Client: The target is cytidine deaminase from Pseudomonadota: MSIRFRGGTTVPTKPKKTGISTPTVDSELFDCAKRACKNSYAPYSRFRVGAAVRAASGKIYTGTNVENIAYPLGTCAEAGAIAAARVAEGGNLVLVDVAVYAEAGDAQHVPCTPCGGCRQRILEFGKNVRVQFFGTDLCCHEVTSGDLLPFSFEFDSKAEQ

The starting nanobody is: QVQLQESGGGLVQPGGSLRLSCAASGSTSGIEVMGWYRQDPGKGRELVALINDYGLTKYAGSVKGRFTISRDNAKNTVYLEMSSLKPEDTAVYYCNAKKRTTLRRIDRFWGQGTQVTVSS

A model of the two together, with the target as the first chain:
């Protein structure tokens, strides 16, 4: 992949380990999120977001934010990407990686992390889902879903008792 | 442990062009972002342009459309092509590198700076 180290770093194709290894940008996933971002519906904020998720199958699914004139009814890009993954993978969905990409109205990248609600949505699929985004410093940040939402909402199911 | 060597500064007339270069050496593995800041006397350093290893760029509003940042991975070198230079672009330009040392730690390194002067 000729683009995998344009900035001096090769983009890996396999999952990163947390802890002792230096994280590497998942260019394939970010490219998907960036392409999806172009289809965002954000006429009110002009803040366009694309998200990409990778399932354990290796397949990538995408979503965009979809705003609404009744602002509380807008939906996040991550929610759309997860929904698409669930539709395609069915009950076998295992979520592995998430990337989030955002642009301002002039198509310039802006920093974007999952919102609090979408942190919970991602965490539903495990505490070790790898989430990547670029900060204002253009550094890649890779965190786990568990790290993104400490002390998340938890509730023991009573279905068996 | 990262050394940054700037070059290409100098005196230029308004409307002119310059190309700055910054070569990174030493322990360069893990450099994610390189770029340029500038500083007027008595003021703090101002972002000019950044480029990361994915290829994303960021520019200060005052230079967007006039300056172009690029990166040569084989030489560990970042370039700033400056055109349509204005007197207000006069400053010391500093190369900056951000190197990831752990998952959550990024160290910053600075060059010694190169003077750019735009005057007739």
């Amino acid at each position: 992949m000729s683009i995998r180290f344009r900035g001096g770093t090769t983009v890996p194709t396999k999952p990163k380990k947390t802890g002792i290894s230096t994280p590497t940008v998942d260019s394939e996933l970010f490219d998907c999120a960036k392409r999806a971002c172009k289809n965002s519906y954000a006429p009110y904020s002009r803040f366009r977001v694309g998200a990409a998720v990778r399932a354990a199958s290796g397949k990538i699914y995408t979503g965009t934010n979809v705003e609404n004139i009744a602002y509380p009814l807008g939906t996040c890009a991550e929610a759309g990407a997860i929904a698409a993954a669930r539709v395609a993978e069915g009950g076998n969905l295992v979520l592995v990686d998430v990337a989030v990409y955002a642009e301002a109205g002039d198509a310039q990248h802006v920093p974007c992390t999952p919102c609090g609600g979408c942190r919970q949505r991602i965490l539903e699929f495990g505490k070790n889902v790898r989430v990547q985004f670029f900060g204002t410093d253009l550094c890649c940040h890779e965190v786990t879903s568990g790290d993104l939402l400490p002390f998340s909402f938890e509730f023991d199911s009573k279905a068996e008792q | 442990q990262v050394q940054l060597q700037e070059s290409g500064g100098g005196l230029v007339q308004p409307g002119g062009s310059l190309r700055l270069s910054c070569a990174a050496s030493g322990s360069t593995s893990g450099i994610e972002v390189m770029g340029w800041y500038r500083q007027d006397p008595g003021k703090g350093r101002e972002l000019v342009a950044l480029i990361n290893d994915y290829g994303l760029t960021k520019y200060a509003g005052s230079v967007k459309g006039r300056f172009t940042i690029s990166r040569d991975n084989a030489k560990n070198t970042v370039y700033l092509e400056m055109s349509s230079l204005k007197p207000e672009d006069t400053a010391v330009y500093y190369c900056n590198a951000k190197k990831r040392t752990t998952l959550r730690r990024i160290d910053r390194f600075w060059g010694q700076g190169t003077q750019v002067t735009v005057s007739s």

Consultant: Every structure and outcome here is a computational prediction, not a measurement.

Client: Numbering each chain sequentially, binder R104 in CDR3 forms a salt bridge with target D147. How does R104E affect predicted affinity?

Consultant: Predicted affinity rises, and this variant becomes the working design. The bridge is gone and E104 finds no lasting partner, so the contacts don't explain the gain.

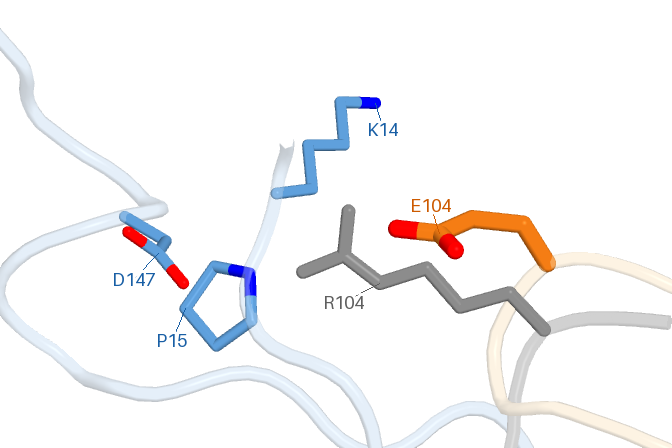
R104E near target K14, P15 and D147, with the old side chain gray, the new one orange and target residues blue. Throughout, dashed lines are the polar contacts of just the one model drawn; the discussion ignores those that don't recur across predictions.

Client: Binder V33 rests against target L138 and C139. Binder K58 touches target L138 and hydrogen-bonds to the T136 backbone, while binder K98 grazes target D137 and C139. Is V33A/K58V/K98N a stronger or weaker binder than the working design?

Consultant: Stronger, by prediction, and all three changes carry forward. A33 and V58 still touch target L138, N98 hydrogen-bonds to the target's D137 backbone, and the binder's Y59 backbone gains a bond to target Q108. Shorter side chains may let the surfaces settle together, though no single change can take the credit.

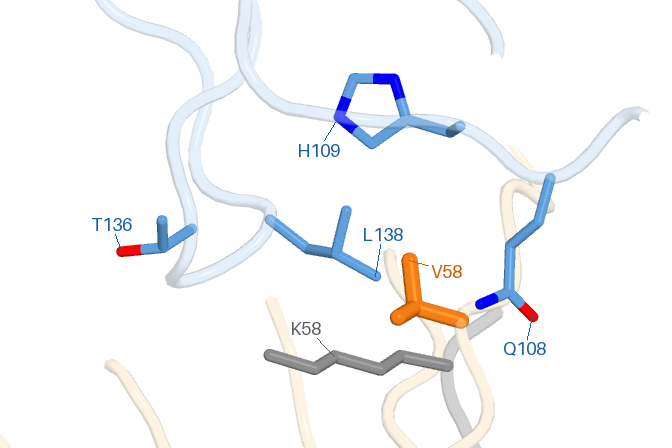
K58V beside target Q108, H109, T136 and L138.

Client: Binder Y54 in CDR2 nestles against target V25, S27, F30, D31 and F134, hydrogen-bonding to D31's side chain and backbone. Is Y54G expected to enhance or reduce affinity?

Consultant: It is expected to reduce it greatly. Glycine makes no stable contact, and binder E32 loses its hydrogen bond to the target's C140 backbone. Removing the ring probably leaves this patch unfilled.

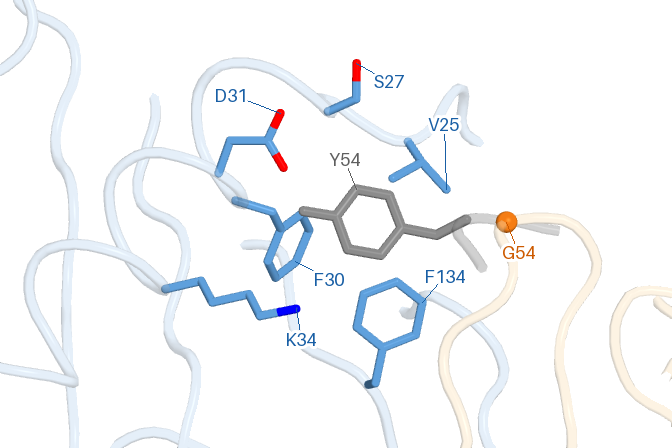
Y54G among target V25, S27, F30, D31 and F134.

Client: Binder L103 in CDR3 touches target P23. What does L103P do to affinity?

Consultant: Predicted affinity rises, so L103P joins the working design. The proline lies against I20 and S21 in the same target loop. Its ring restricts the backbone, which may hold CDR3 in a suitable shape.

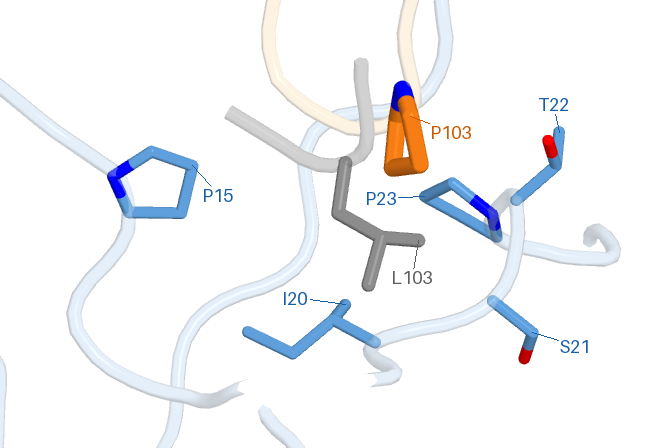
L103P alongside target I20, S21, T22 and P23.

Client: Does Y54A, replacing the tyrosine bonded to target D31, make a stronger or weaker binder?

Consultant: Much weaker, as modelled. Alanine has no persistent contact, the binder's E32 bond goes again, and binder L56 and V58 part from target Y101 and Q108 respectively, although binder Y59 now leans on that glutamine. A methyl group seems too small to stand in for the ring.

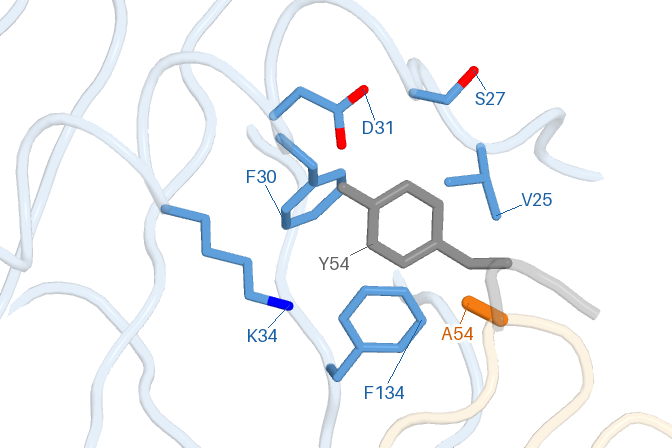
Y54A among target V25, S27, F30, D31 and F134.

Client: Binder V58 in CDR2 now meets target Q108, H109 and L138. Would V58M be affinity-enhancing or affinity-reducing?

Consultant: It is expected to be neither, so valine stays. Methionine keeps target L138 and exchanges the other partners for P111 and T136, apparently an even trade.

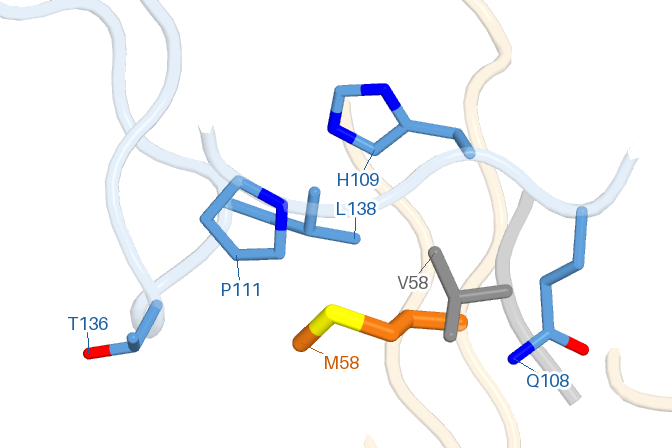
V58M with target Q108, H109, P111, T136 and L138.

Client: Binder L50 touches target D137 and L138, and the binder's Y59 backbone bonds to target Q108. Binder R100 lies along target T22 and P23 and bonds to the C140 backbone. Describe the effect of L50V/Y59I/R100W.

Consultant: Predicted affinity falls sharply, and the variant cannot be placed reliably on the target, so its contacts are unknown. Trading flexible arginine for bulky tryptophan might disrupt the fit, but the three changes can't be separated.

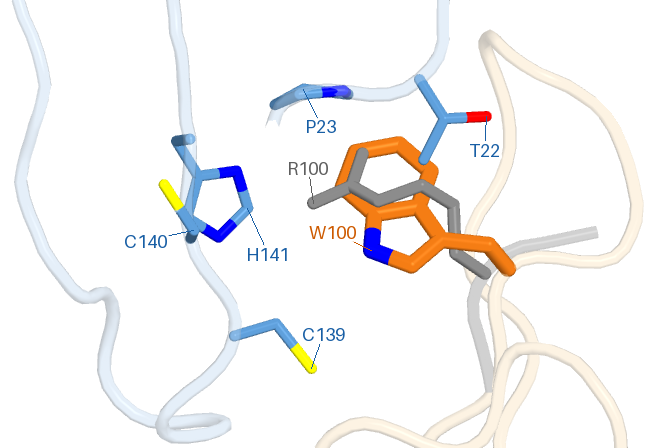
R100W, overlaid on the earlier design's pose, near target T22, P23 and C140.

Client: Binder L56 in CDR2 sits against target Y101, H109, F134 and L138. Is L56Y stronger or weaker than the working design?

Consultant: It is predicted to be weaker. Tyrosine keeps those partners except L138, but binder E32 and Y54 lose their hydrogen bonds to the target backbone, and binder V58 leaves target Q108. The larger ring probably nudges its neighbours out of position.

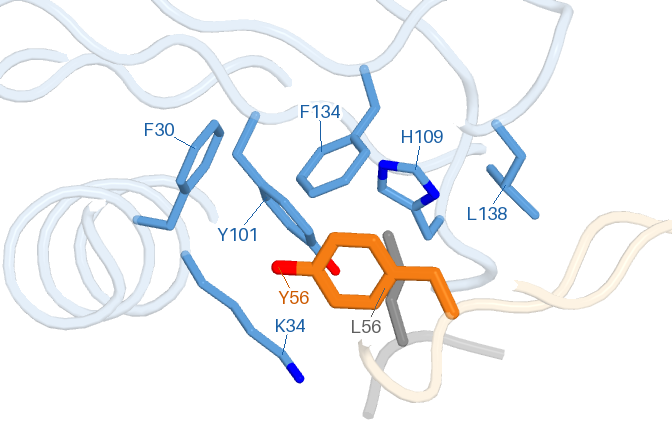
L56Y against target Y101, H109, F134 and L138.

Client: Binder N52 in CDR2 touches target L138 and hydrogen-bonds to its backbone. Should N52L enhance or reduce affinity?

Consultant: A large reduction is expected, and no trustworthy bound arrangement emerges. Leucine is similar in size, but its side chain cannot hydrogen-bond, which suggests that the polar link to this target strand helps position the binder.

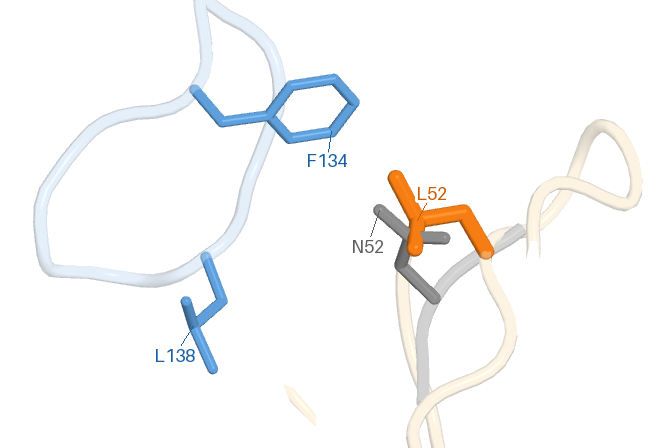
N52L near target F134 and L138.

Client: Binder I51 brushes target L138, binder Y59 has its backbone bond to target Q108, and binder I106 touches target C139. How does affinity respond to I51V/Y59T/I106W?

Consultant: Predicted affinity falls. V51 and T59 preserve the old contacts, and W106 adds target H141, yet binder P103 comes away from target I20 and S21. The tryptophan may displace CDR3, though its effect isn't isolated.

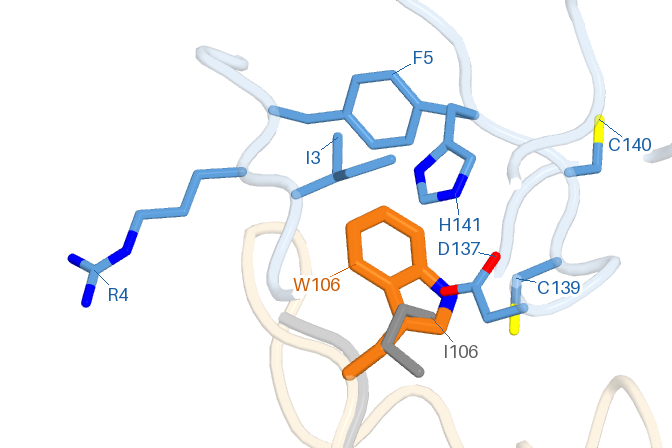
I106W near target C139, C140 and H141, with the old binder overlaid on the new pose.

Client: Is Y59F alone, at the CDR2 position bonded to target Q108, a stronger or weaker binder?

Consultant: Neither: its predicted binding is about on par, and tyrosine stays. The bond comes from the binder's backbone and survives, so the hydroxyl appears dispensable.

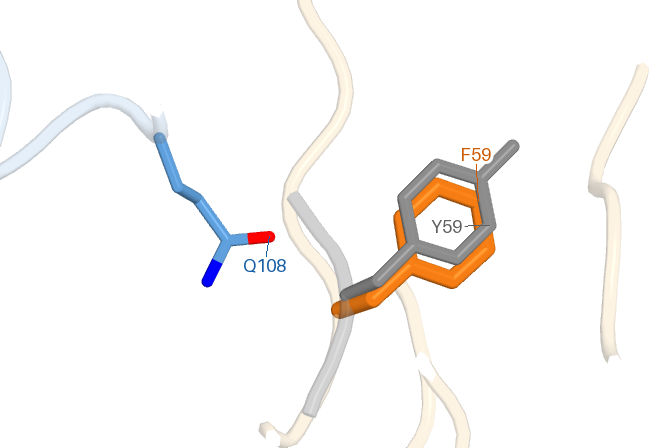
Y59F beside target Q108.

Client: Binder Y54 spans target V25, F134 and the helix carrying D31. Is Y54W expected to be enhancing or reducing?

Consultant: It is expected to be reducing, though less severely than glycine or alanine. Tryptophan touches target V25, F134 and C140 but gives up the helix, and binder V58 loses target H109. A larger aromatic seems to recover some packing without reproducing tyrosine's hydrogen bonds.

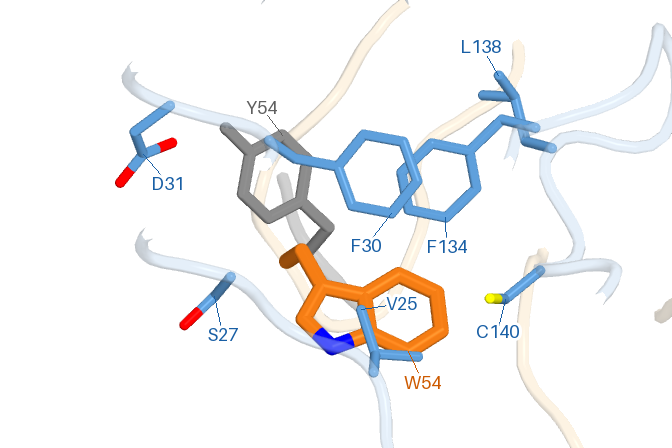
Y54W among target V25, F30, D31, F134 and C140.

Client: And what happens with Y54R, where the tyrosine bonds to the target's acidic D31?

Consultant: Predicted affinity drops steeply. Arginine reaches only target V25 and forms no salt bridge, while binder L56 and V58 also shed contacts. A complementary charge apparently cannot replace the ring's shape and well-placed hydroxyl.

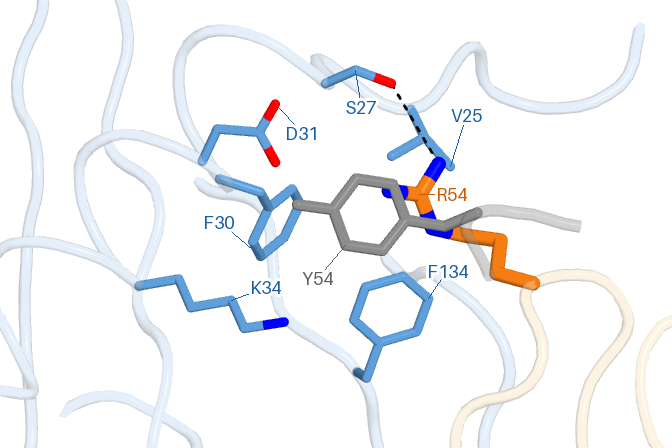
Y54R among target V25, F30, D31, K34 and F134.

Client: Binder Y54 and L56 share target F134, and binder Y59 bonds to target Q108. Is Y54F/L56A/Y59L stronger or weaker?

Consultant: Far weaker, by prediction. F54 retains only target V25, A56 just grazes target H109 and L138, and L59 keeps the backbone bond. Binder E32 also separates from target C139 and C140. Losing position 54's hydroxyl and position 56's bulk could both matter, but neither is tested alone.

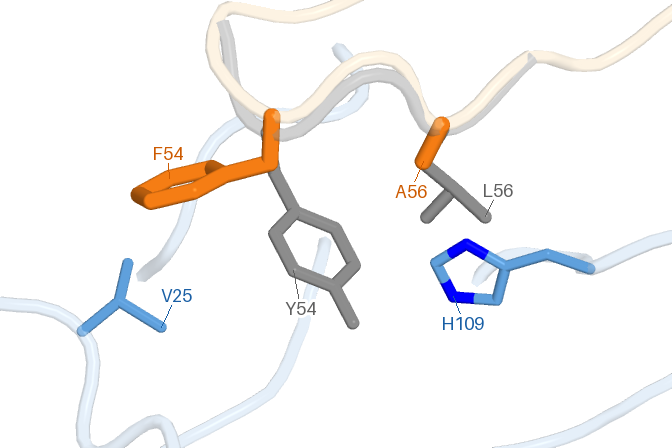
Y54F/L56A near target V25 and H109, with the old binder overlaid on the new pose.

Client: Binder L50 in CDR2 rests on target D137 and L138. Would L50R enhance or reduce affinity?

Consultant: Neither is expected, so leucine stays. Arginine keeps both contacts and bonds to the target's T136 backbone, while binder V58 loses target H109. Its hydrocarbon stem probably substitutes for leucine, with the gain and loss roughly cancelling.

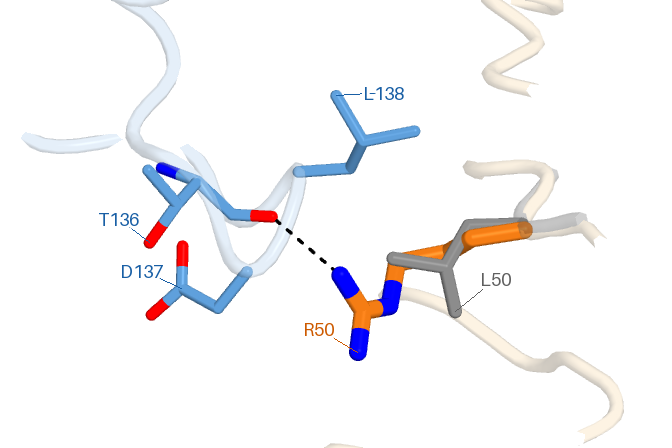
L50R beside target T136, D137 and L138.

Client: Binder T57 in CDR2 makes only glancing contact with target L138. How does T57Y alter affinity?

Consultant: Predicted affinity falls. Tyrosine merely skims target Q108, H109 and L138, and neighbouring binder V58 loses target Q108. The added bulk may disturb existing packing while supplying little of its own.

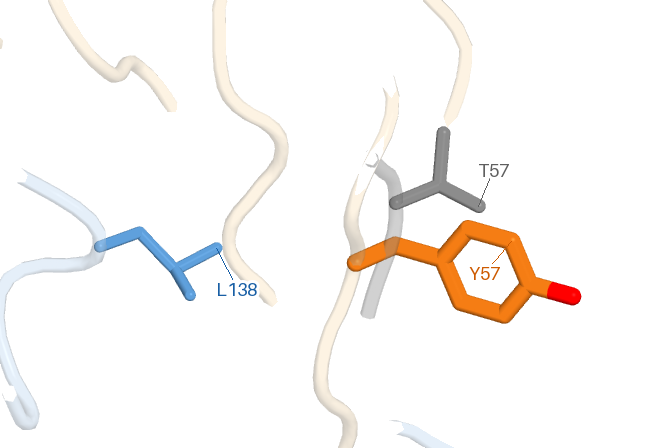
T57Y near target L138.

Client: Which design comes out best overall?

Consultant: The one carrying V33A/K58V/K98N/L103P/R104E, with a confidently modelled interface and far better predicted binding than the start: QVQLQESGGGLVQPGGSLRLSCAASGSTSGIEAMGWYRQDPGKGRELVALINDYGLTVYAGSVKGRFTISRDNAKNTVYLEMSSLKPEDTAVYYCNANKRTTPERIDRFWGQGTQVTVSS

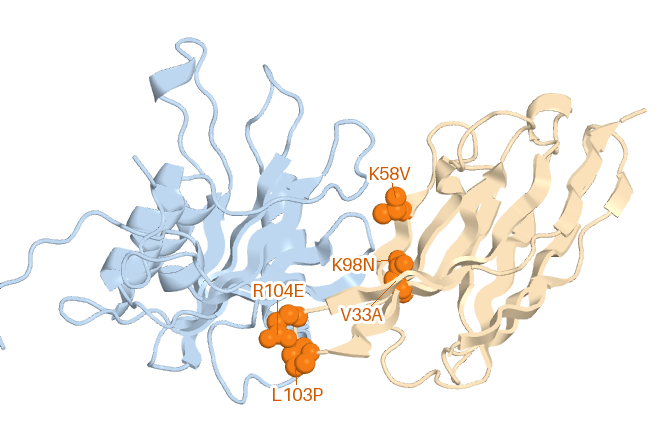
The whole final complex, with the target pale blue, the binder pale orange and side chains that differ from the start as orange spheres.

Client: What does this target want from a binder?

Consultant: The predictions favor an interface centred on CDR2. That means tyrosine at binder position 54 to pack against the target helix and bond to its D31, asparagine at 52 to bond to the target's L138 backbone, and leucine at 56 against target Y101, H109 and F134. Binder E32 and R100 add hydrogen bonds to the target's C140 backbone.

Around that core, they favor the binder's compact A33, V58 and N98 as a set, proline at 103 against target I20 and S21, and glutamate over arginine at 104. Binder positions 50, 58 and 59 tolerate arginine, methionine and phenylalanine respectively, without benefit. The predictions argue against replacing binder Y54, putting a nonpolar side chain at 52, or crowding 56 or 57 with an aromatic ring.